# Designing a minibinder against molluscan eIF5A

This site asks a binder to cover a small hydrophobic patch on exposed strands while accommodating the acidic, polar loops on either side. It belongs to eukaryotic translation initiation factor 5A (eIF5A) from a mollusc.

Target sequence: MADIDHEETFEGADSGASQTYPQQCSALRKNGYVVLKNRPCKIVEMSTSKTGKHGHAKVHLVGIDLFNNKKYEDICPSTHNMNVPNVKRTDYQLVNISEGYLSLMDDSGDVRDDLKLPDTDIGKEMQERFENDEQILVTVMKAMDEEMPIGVKNSKE

Starting minibinder: QFRGLITVEYKNFLYIFIYRKRSAQIWRVDYDPGGEKTAKFLEVLKFETKEEQNRFVELIKELAQ

The predicted pose of the binder on its target:
């Protein structure tokens, strides 16, 4: 007998989209992603070693944080699970730049204005191309509740 | 001079105007059979002067009321 009441008691649950998924450490690959020290990282180095004559394989991971570029390292047994962040890139039409913030339109026509203009070369390019009336797309990377504009490209030809 | 977005409902369609200094993009929101919406690009209007652009912005703002 199915208990339907249990399905209704999980209010407050997110849309069901998972921020991370488990993956065996041995299945990780360089240029893939992994959570290190609770940070979403891109794997830039990895190596495997065996400790002792009966030891299990251990994987040494070096990752670079996707947002702050800090280096993180960890060692995990090859058969254990690590969390892998779901990394999403979304292109938005640049609508406006005002008071240091971007107004961005998605494919459904909905506008967000919660992302800051980056204080980087990419942000400078956004501002310059916006002032020149160019139609540009802004690429926003999202992982683990963080988002950042990471690129600019032409919108239409 | 206004630069930004104005949304107008007209004849049961939702139109989106994105203004620049000398141009405006026109988009229309379409709904697929599942109720999902997408913004479809229609055209770019070019303005010869900023006064032309300002007048078009004022017209569309009145329609958006």
């Amino acid at each position: 007998m199915a208990d339907i009441d249990h399905e209704e008691t999980f209010e407050g649950a997110d849309s069901g989209a998972s921020q991370t998924y488990p993956q065996q450490c041995s299945a990780l690959r360089k240029n893939g992603y992994v959570v290190l020290k609770n940070r979403p990282c891109k794997i830039v180095e990895m190596s495997t070693s065996k400790t002792g004559k009966h030891g299990h394989a251990k994987v040494h991971l070096v990752g670079i944080d996707l947002f702050n570029n800090k280096k993180y390292e960890d060692i995990c047994p090859s058969t254990h699970n690590m969390n892998v962040p779901n990394v999403k890139r979304t292109d938005y039409q640049l609508v406006n730049i005002s008071e240091g913030y971007l107004s961005l339109m998605d494919d459904s026509g909905d506008v967000r204005d919660d992302l800051k203009l980056p204080d980087t070369d990419i942000g400078k390019e956004m501002q310059e191309r916006f002032e020149n009336d160019e139609q540009i797309l802004v690429t926003v990377m999202k992982a683990m509740d963080e988002e950042m504009p990471i690129g600019v490209k032409n919108s239409k030809e | 001079q206004f630069r930004g977005l104005i949304t107008v409902e007209y004849k049961n369609f939702l139109y989106i105007f994105i203004y620049r200094k000398r141009s405006a993009q026109i988009w229309r929101v379409d709904y697929d059979p599942g109720g999902e919406k997408t913004a479809k690009f229609l055209e770019v209007l070019k303005f010869e002067t900023k006064e032309e652009q300002n007048r078009f912005v004022e017209l569309i703002k009145e329609l958006a009321q």

All structures and binding outcomes here are computational predictions, not measurements. The binder has 65 residues, and every target residue mentioned has a higher number.

Initially, the binder's Leu5, Ile16, Ile18 and Trp27 cover the patch around Val95 and Met105. On one flank, Arg20 hydrogen-bonds to the backbone of Leu94 and Val95 and lies against Phe130 and Asp133. On the other, Lys37 forms a salt bridge with Asp110, and Ala39 pairs its backbone with that of Asp107.

## Arg20Leu and Ala39Phe

These substitutions, on strands 2 and 4, are predicted to make a far looser binder than the starting design, our first incumbent. Leucine cannot supply arginine's hydrogen bonds, and phenylalanine may crowd the backbone pairing with Asp107. No reliable complex emerges, so both explanations are inferences.

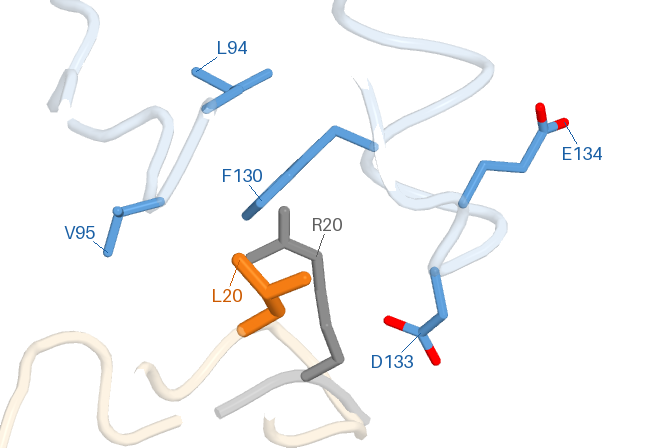
Arg20Leu near Leu94, Val95 and Phe130, with the old side chain gray, the new one orange and target residues blue. The close-ups each come from a single predicted structure, whose polar contacts are dashed; the text follows the consensus of the predictions, so the two can differ.

## Arg20Tyr and Ala39Leu

Predicted affinity shows a steep decline from the incumbent. Tyr20 keeps Leu94 and Phe130 and reaches Gln93 and Gln135, but gives up Val95 and Asp133. Leu39 adds packing around Met105 and Asp107 while losing the backbone pairing. The extra packing apparently cannot replace the original polar geometry.

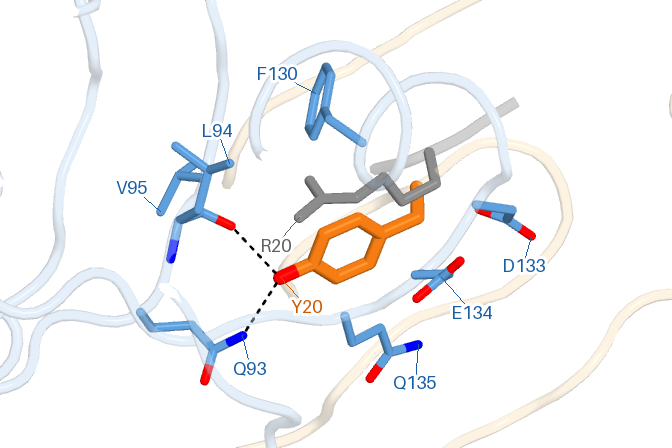
Arg20Tyr beside the target's Gln93, Leu94, Val95 and Phe130.

## Arg20Glu and Gln25Tyr

What this pair does, in the model, is sharply reduce binding, leaving no dependable pose. Glutamate would face backbone carbonyls and Asp133 with a negative charge, a plausible mismatch. Tyrosine also adds bulk on strand 3, where Gln25 rests against Gln135.

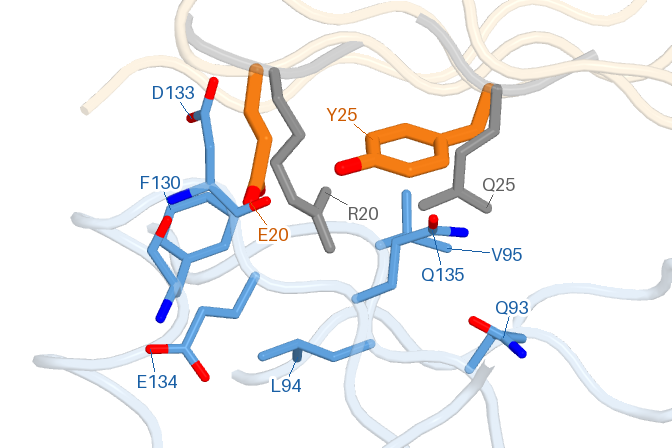
Arg20Glu and Gln25Tyr laid onto the earlier pose, near Leu94, Asp133 and Gln135.

## Lys37Tyr and Ala39Gly

With these strand 4 substitutions, the binder's hold is expected to loosen greatly. Its placement becomes uncertain. Tyrosine cannot form the salt bridge to Asp110, and glycine may make the backbone that pairs with Asp107 too flexible.

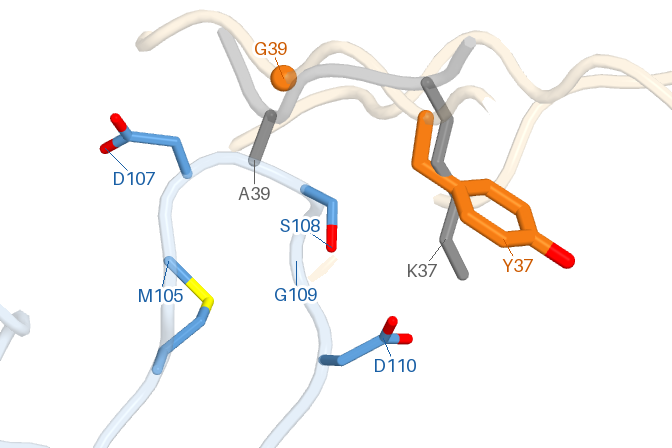
Lys37Tyr and Ala39Gly superimposed on the earlier pose, beside Asp107, Ser108 and Asp110.

## Lys37Ser and Phe41Ala

This variant is expected to bind much more loosely than the incumbent, and it cannot be placed with confidence. Serine lacks the reach and charge to pair with Asp110. Phe41, also on strand 4, only grazes Gln135, so any cost of removing it may lie within the binder.

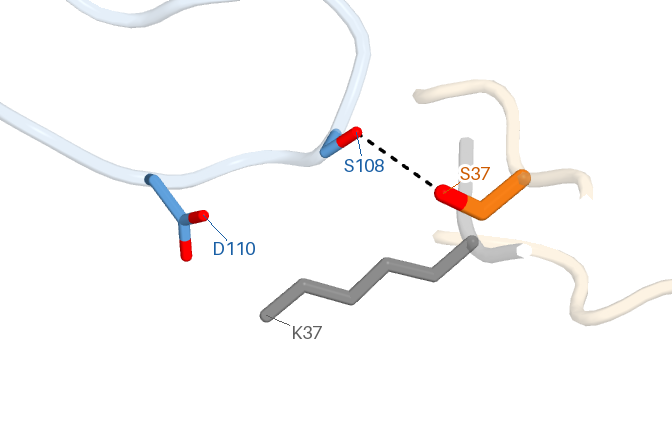
Lys37Ser beside the target's Ser108 and Asp110.

## Ile18Leu and Ala39Glu

The affinity prediction is a large decline, with no trustworthy complex to inspect. Leucine reshapes the strand 2 side chain that covers Val95 and Met105, while glutamate brings negative charge toward Asp107. Either could be responsible.

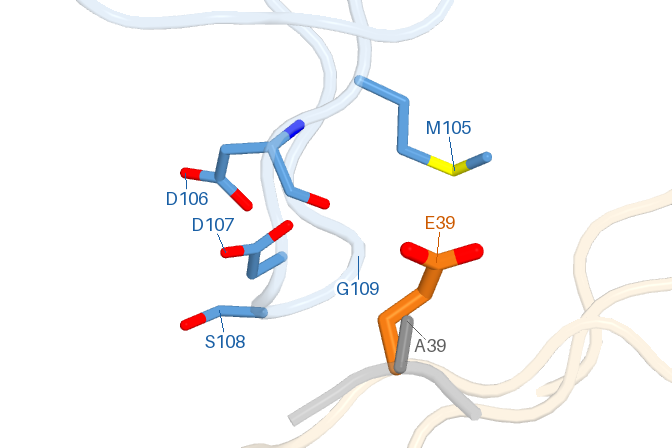
Ala39Glu near the target's Met105, Asp106 and Asp107.

## Thr7Lys and Val44Thr

The modelled effect of this pair is to boost binding. On strand 1, Thr7 has no steady partner, whereas the longer lysine hydrogen-bonds to the Gly109 backbone. Position 44, on strand 4, trades a glancing contact with Gln135 for one with Glu157. Arg20 also gains hydrogen bonds to Gln135 and the Glu134 backbone. The added polar contacts may explain the gain, though neither substitution is tested alone. Both carry forward in the new incumbent.

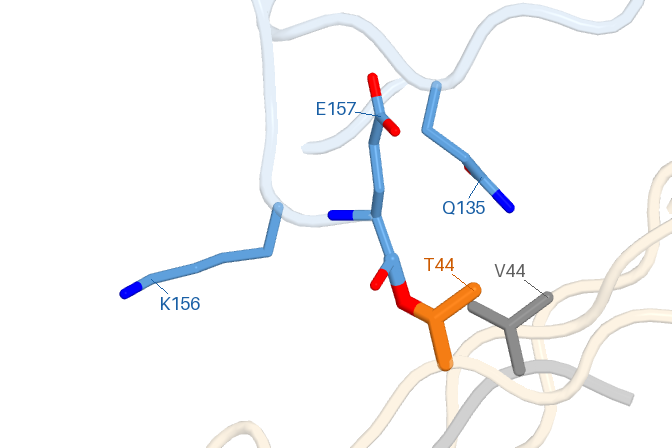
Val44Thr near the target's Gln135, Lys156 and Glu157.

## Arg20Lys and Lys37Glu

Provided both are present, the predicted hold loosens greatly. Lys20 preserves the charge but, of arginine's hydrogen bonds, keeps only that to Leu94, suggesting that the branched guanidinium matters. Glu37 loses the Asp110 salt bridge, and although Lys7 picks up that partner, it does not rescue the variant.

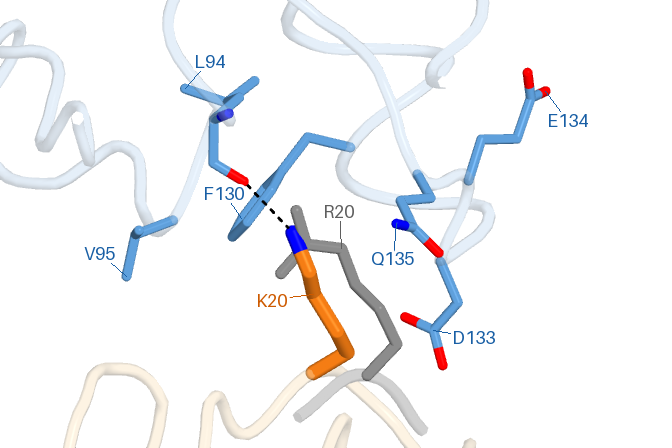
Arg20Lys among the target's Leu94, Val95, Phe130 and Glu134.

## Phe41His and Lys46His

These strand 4 substitutions are predicted to make a looser binder than the incumbent. His41 still lies against Glu157, as the phenylalanine does, and position 46 has no lasting contact either way. The cost may be indirect, since Arg20 lets go of Gln135 and Gln25 loses a hydrogen bond to Gln93.

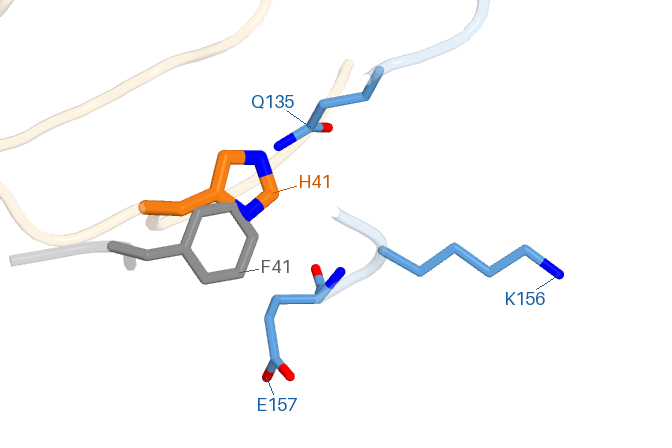
Phe41His beside the target's Gln135, Lys156 and Glu157.

## Phe41Trp and Thr44His

Computed affinity falls far below the incumbent's. Trp41 retains the Glu157 contact and His44 gains a hydrogen bond to Gln135, but Arg20 loses its bonds to Val95 and Gln135. The larger rings seem to reorganize the polar network at arginine's expense.

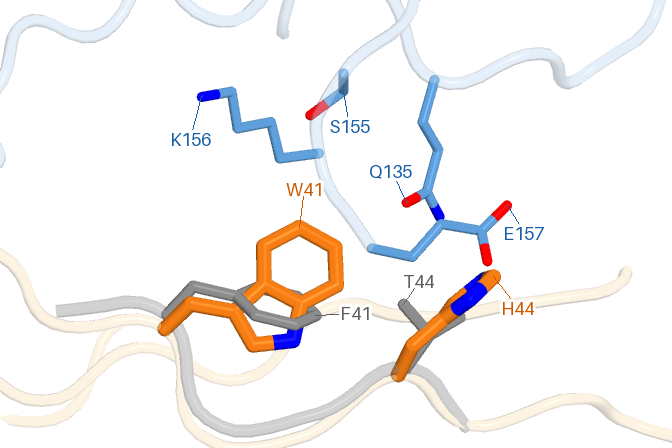
Phe41Trp and Thr44His near the target's Gln135, Lys156 and Glu157.

## Lys37Asn and Phe41Asp

What these substitutions do is greatly reduce predicted binding. Asn37 gives up the Asp110 salt bridge, and Asp41 no longer rests on Glu157, perhaps because the acids repel. Arg20 also loses its Val95 bond and its packing against Phe130 and Asp133, so both flanks are disturbed.

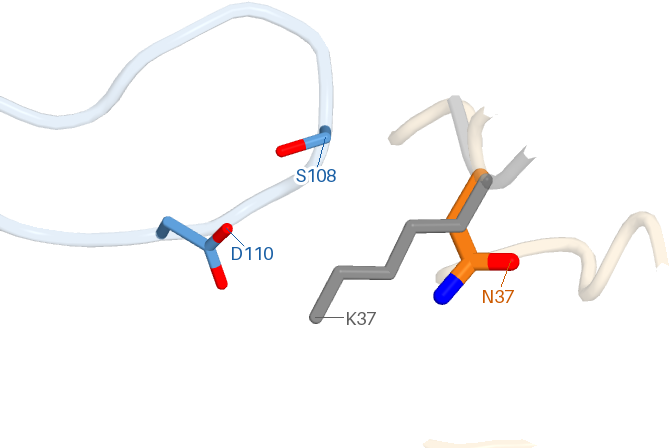
Lys37Asn beside the target's Ser108 and Asp110.

## Ile16Thr and Lys46Ala

With this pair, the hold is expected to loosen markedly. Ile16, on strand 2, covers Met105 and Gly109, whereas the smaller, polar threonine only brushes Met105. Position 46 still has no steady partner, making lost hydrophobic packing the likelier cause, though it is not isolated.

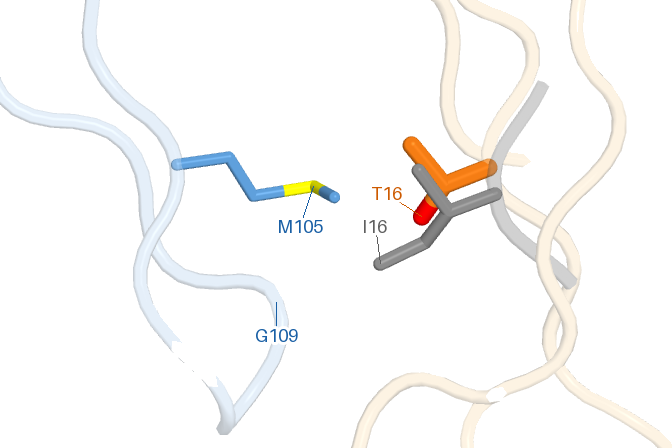
Ile16Thr beside the target's Met105 and Gly109.

## Lys7Ile and Gln25Tyr

The computed result is a far looser binder. Ile7 loses the hydrogen bond to Gly109. Tyr25 stays against Gln135 but exchanges glutamine's bonds to Gln93 and the Lys156 backbone for one to the Asp133 backbone. Glutamine's amide probably suits the task of linking separate target segments better.

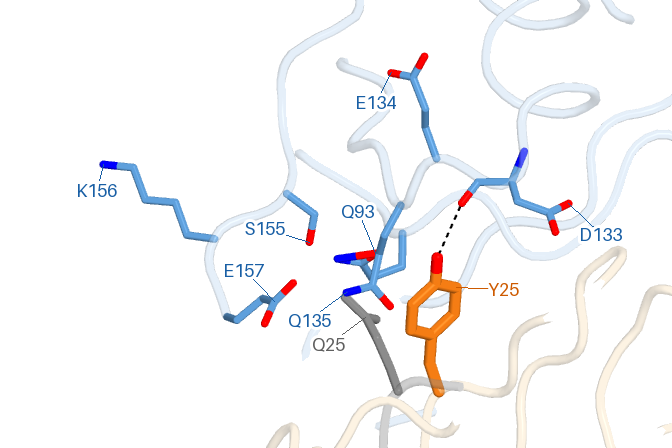
Gln25Tyr among the target's Gln93, Asp133, Gln135 and Lys156.

## Gln1Asn and Phe2Asp

Predicted affinity improves over the incumbent. Neither original residue in this N-terminal loop holds the target steadily, and afterward Asp2 merely skims Asp133. Arg3 switches its salt bridge from Glu131 to Asp133, which Lys21 now also bridges, while the Lys7 bond to Gly109 and the Ile18 contact with Val95 disappear. Better charge pairing may help, but the substituted residues' own contacts do not explain the gain. This variant becomes the incumbent.

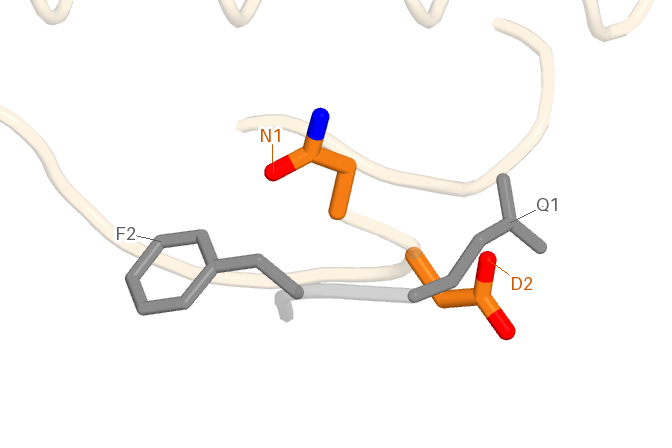
Gln1Asn and Phe2Asp, with no target residue close enough to draw.

## Gln25Trp and Lys37Asn

In the model, this pair sharply reduces binding. The binder shifts, with Trp25 lying against Phe130 and the Asp133 loop in place of glutamine's hydrogen bonds to Gln93, Ser155 and Lys156. Asn37 keeps Ser108 but loses Asp110, and Leu5 leaves Val95. The indole may be too large for the original arrangement.

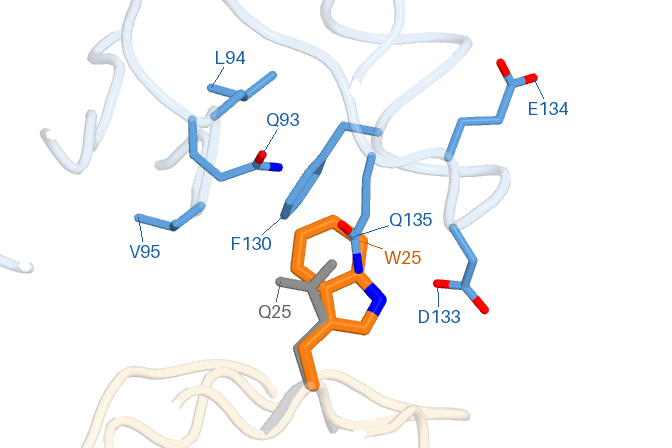
Gln25Trp near Phe130, Asp133 and Gln135, with the old binder laid onto the new pose.

## Ala39Gln and Thr44Asn

Once these are present, the computed hold loosens greatly. Gln39 keeps the Asp107 pairing and adds a bond to the Asp106 backbone, while Asn44 rests on Glu157 as threonine does. Lys21 loses its Asp133 salt bridge, but overall the contacts do not account for so large a decline.

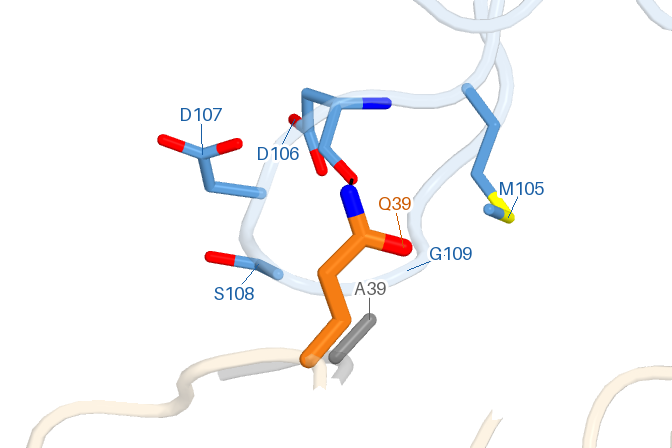
Ala39Gln beside the target's Met105, Asp106 and Asp107.

## Leu5Glu and Phe41Gln

Together these are expected to make the binder much looser. Glu5, on strand 1, still meets Val95, but placing a carboxylate against a hydrophobic side chain probably carries a desolvation cost. Gln41 only grazes Lys156, where phenylalanine lies against both Lys156 and Glu157.

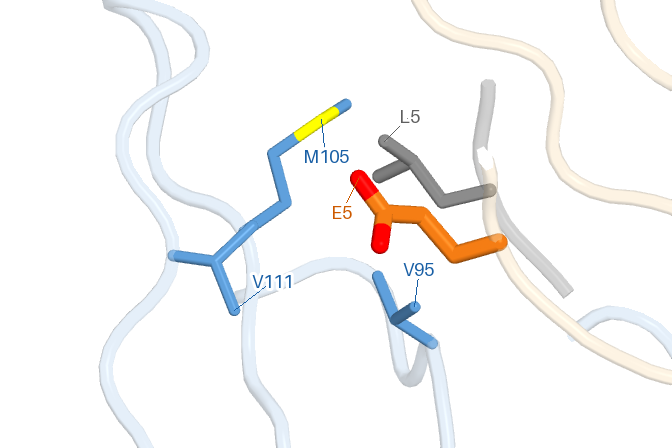
Leu5Glu near the target's Val95, Met105 and Val111.

## Gln25Arg and Thr44Pro

Expected affinity declines steeply, and no credible pose remains. Arginine may not fit glutamine's hydrogen-bonding arrangement, while proline removes a backbone donor and could distort strand 4 where it meets Glu157.

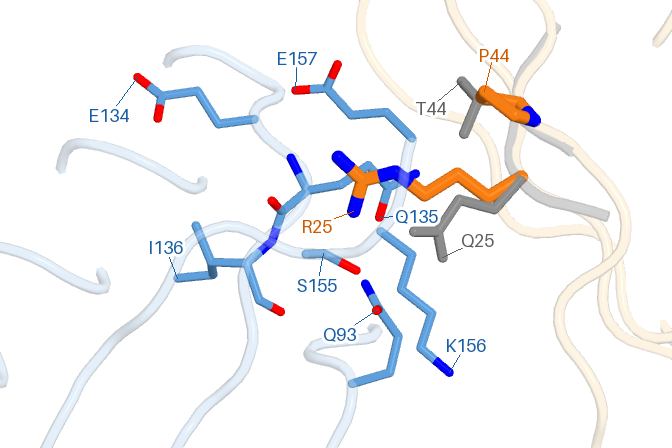
Gln25Arg and Thr44Pro overlaid on the earlier pose, near Gln93, Gln135 and Glu157.

## Phe41Tyr and Thr44Lys

The predicted effect is to reduce binding greatly. Tyr41 keeps Glu157 but loses Lys156. Lys44 forms no salt bridge with Glu157, instead leaving it to brush Asp133 and Gln135, and Ile18 loses Gln93 and Gln135. A positive charge near acids is apparently insufficient without suitable geometry.

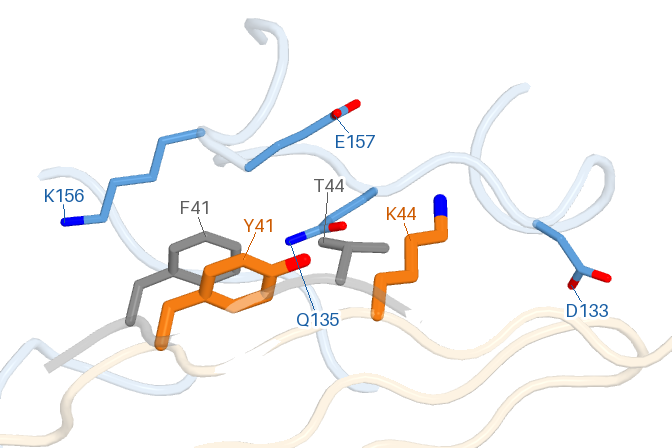
Phe41Tyr and Thr44Lys near the target's Asp133, Gln135, Lys156 and Glu157.

## The design with Gln1Asn, Phe2Asp, Thr7Lys and Val44Thr

The best design carries these four substitutions. Its interface is confidently modelled, and it is predicted to bind far better than the start.

Final sequence: NDRGLIKVEYKNFLYIFIYRKRSAQIWRVDYDPGGEKTAKFLETLKFETKEEQNRFVELIKELAQ

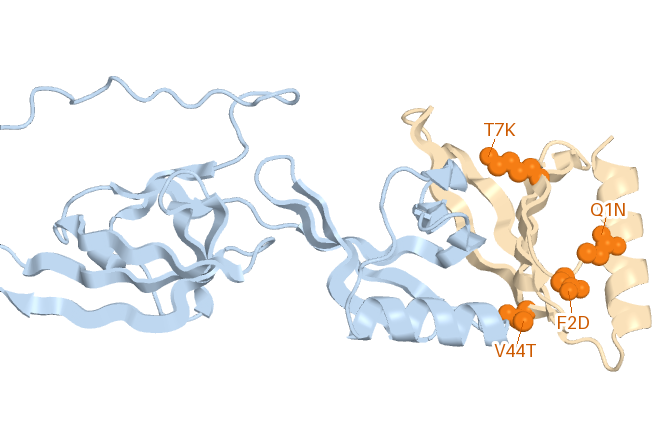
The final complex, with the target pale blue, the binder pale orange and the substituted side chains as orange spheres.

The predictions favor a hydrophobic center, with Leu5 on Val95 and Ile16, Ile18 and Trp27 around Met105. Beside it, they favor arginine at position 20 to bond with exposed target backbone, and glutamine at 25 to link Gln93 with the target's C-terminal tail. That tail is best met by Phe41 and a small residue such as Thr44.

At the acidic edges, the preferred arrangement has Arg3 and Lys21 at Asp133, Lys37 at Asp110, and a compact Ala39 pairing its backbone with Asp107. Because substitutions come in pairs, these individual preferences remain inferences. The predictions argue against polar residues in the center, extra bulk at 25 or 39, and replacing Arg20, Lys37 or Phe41. They favor preserving those contacts and adjusting peripheral positions that initially make little contact with the target.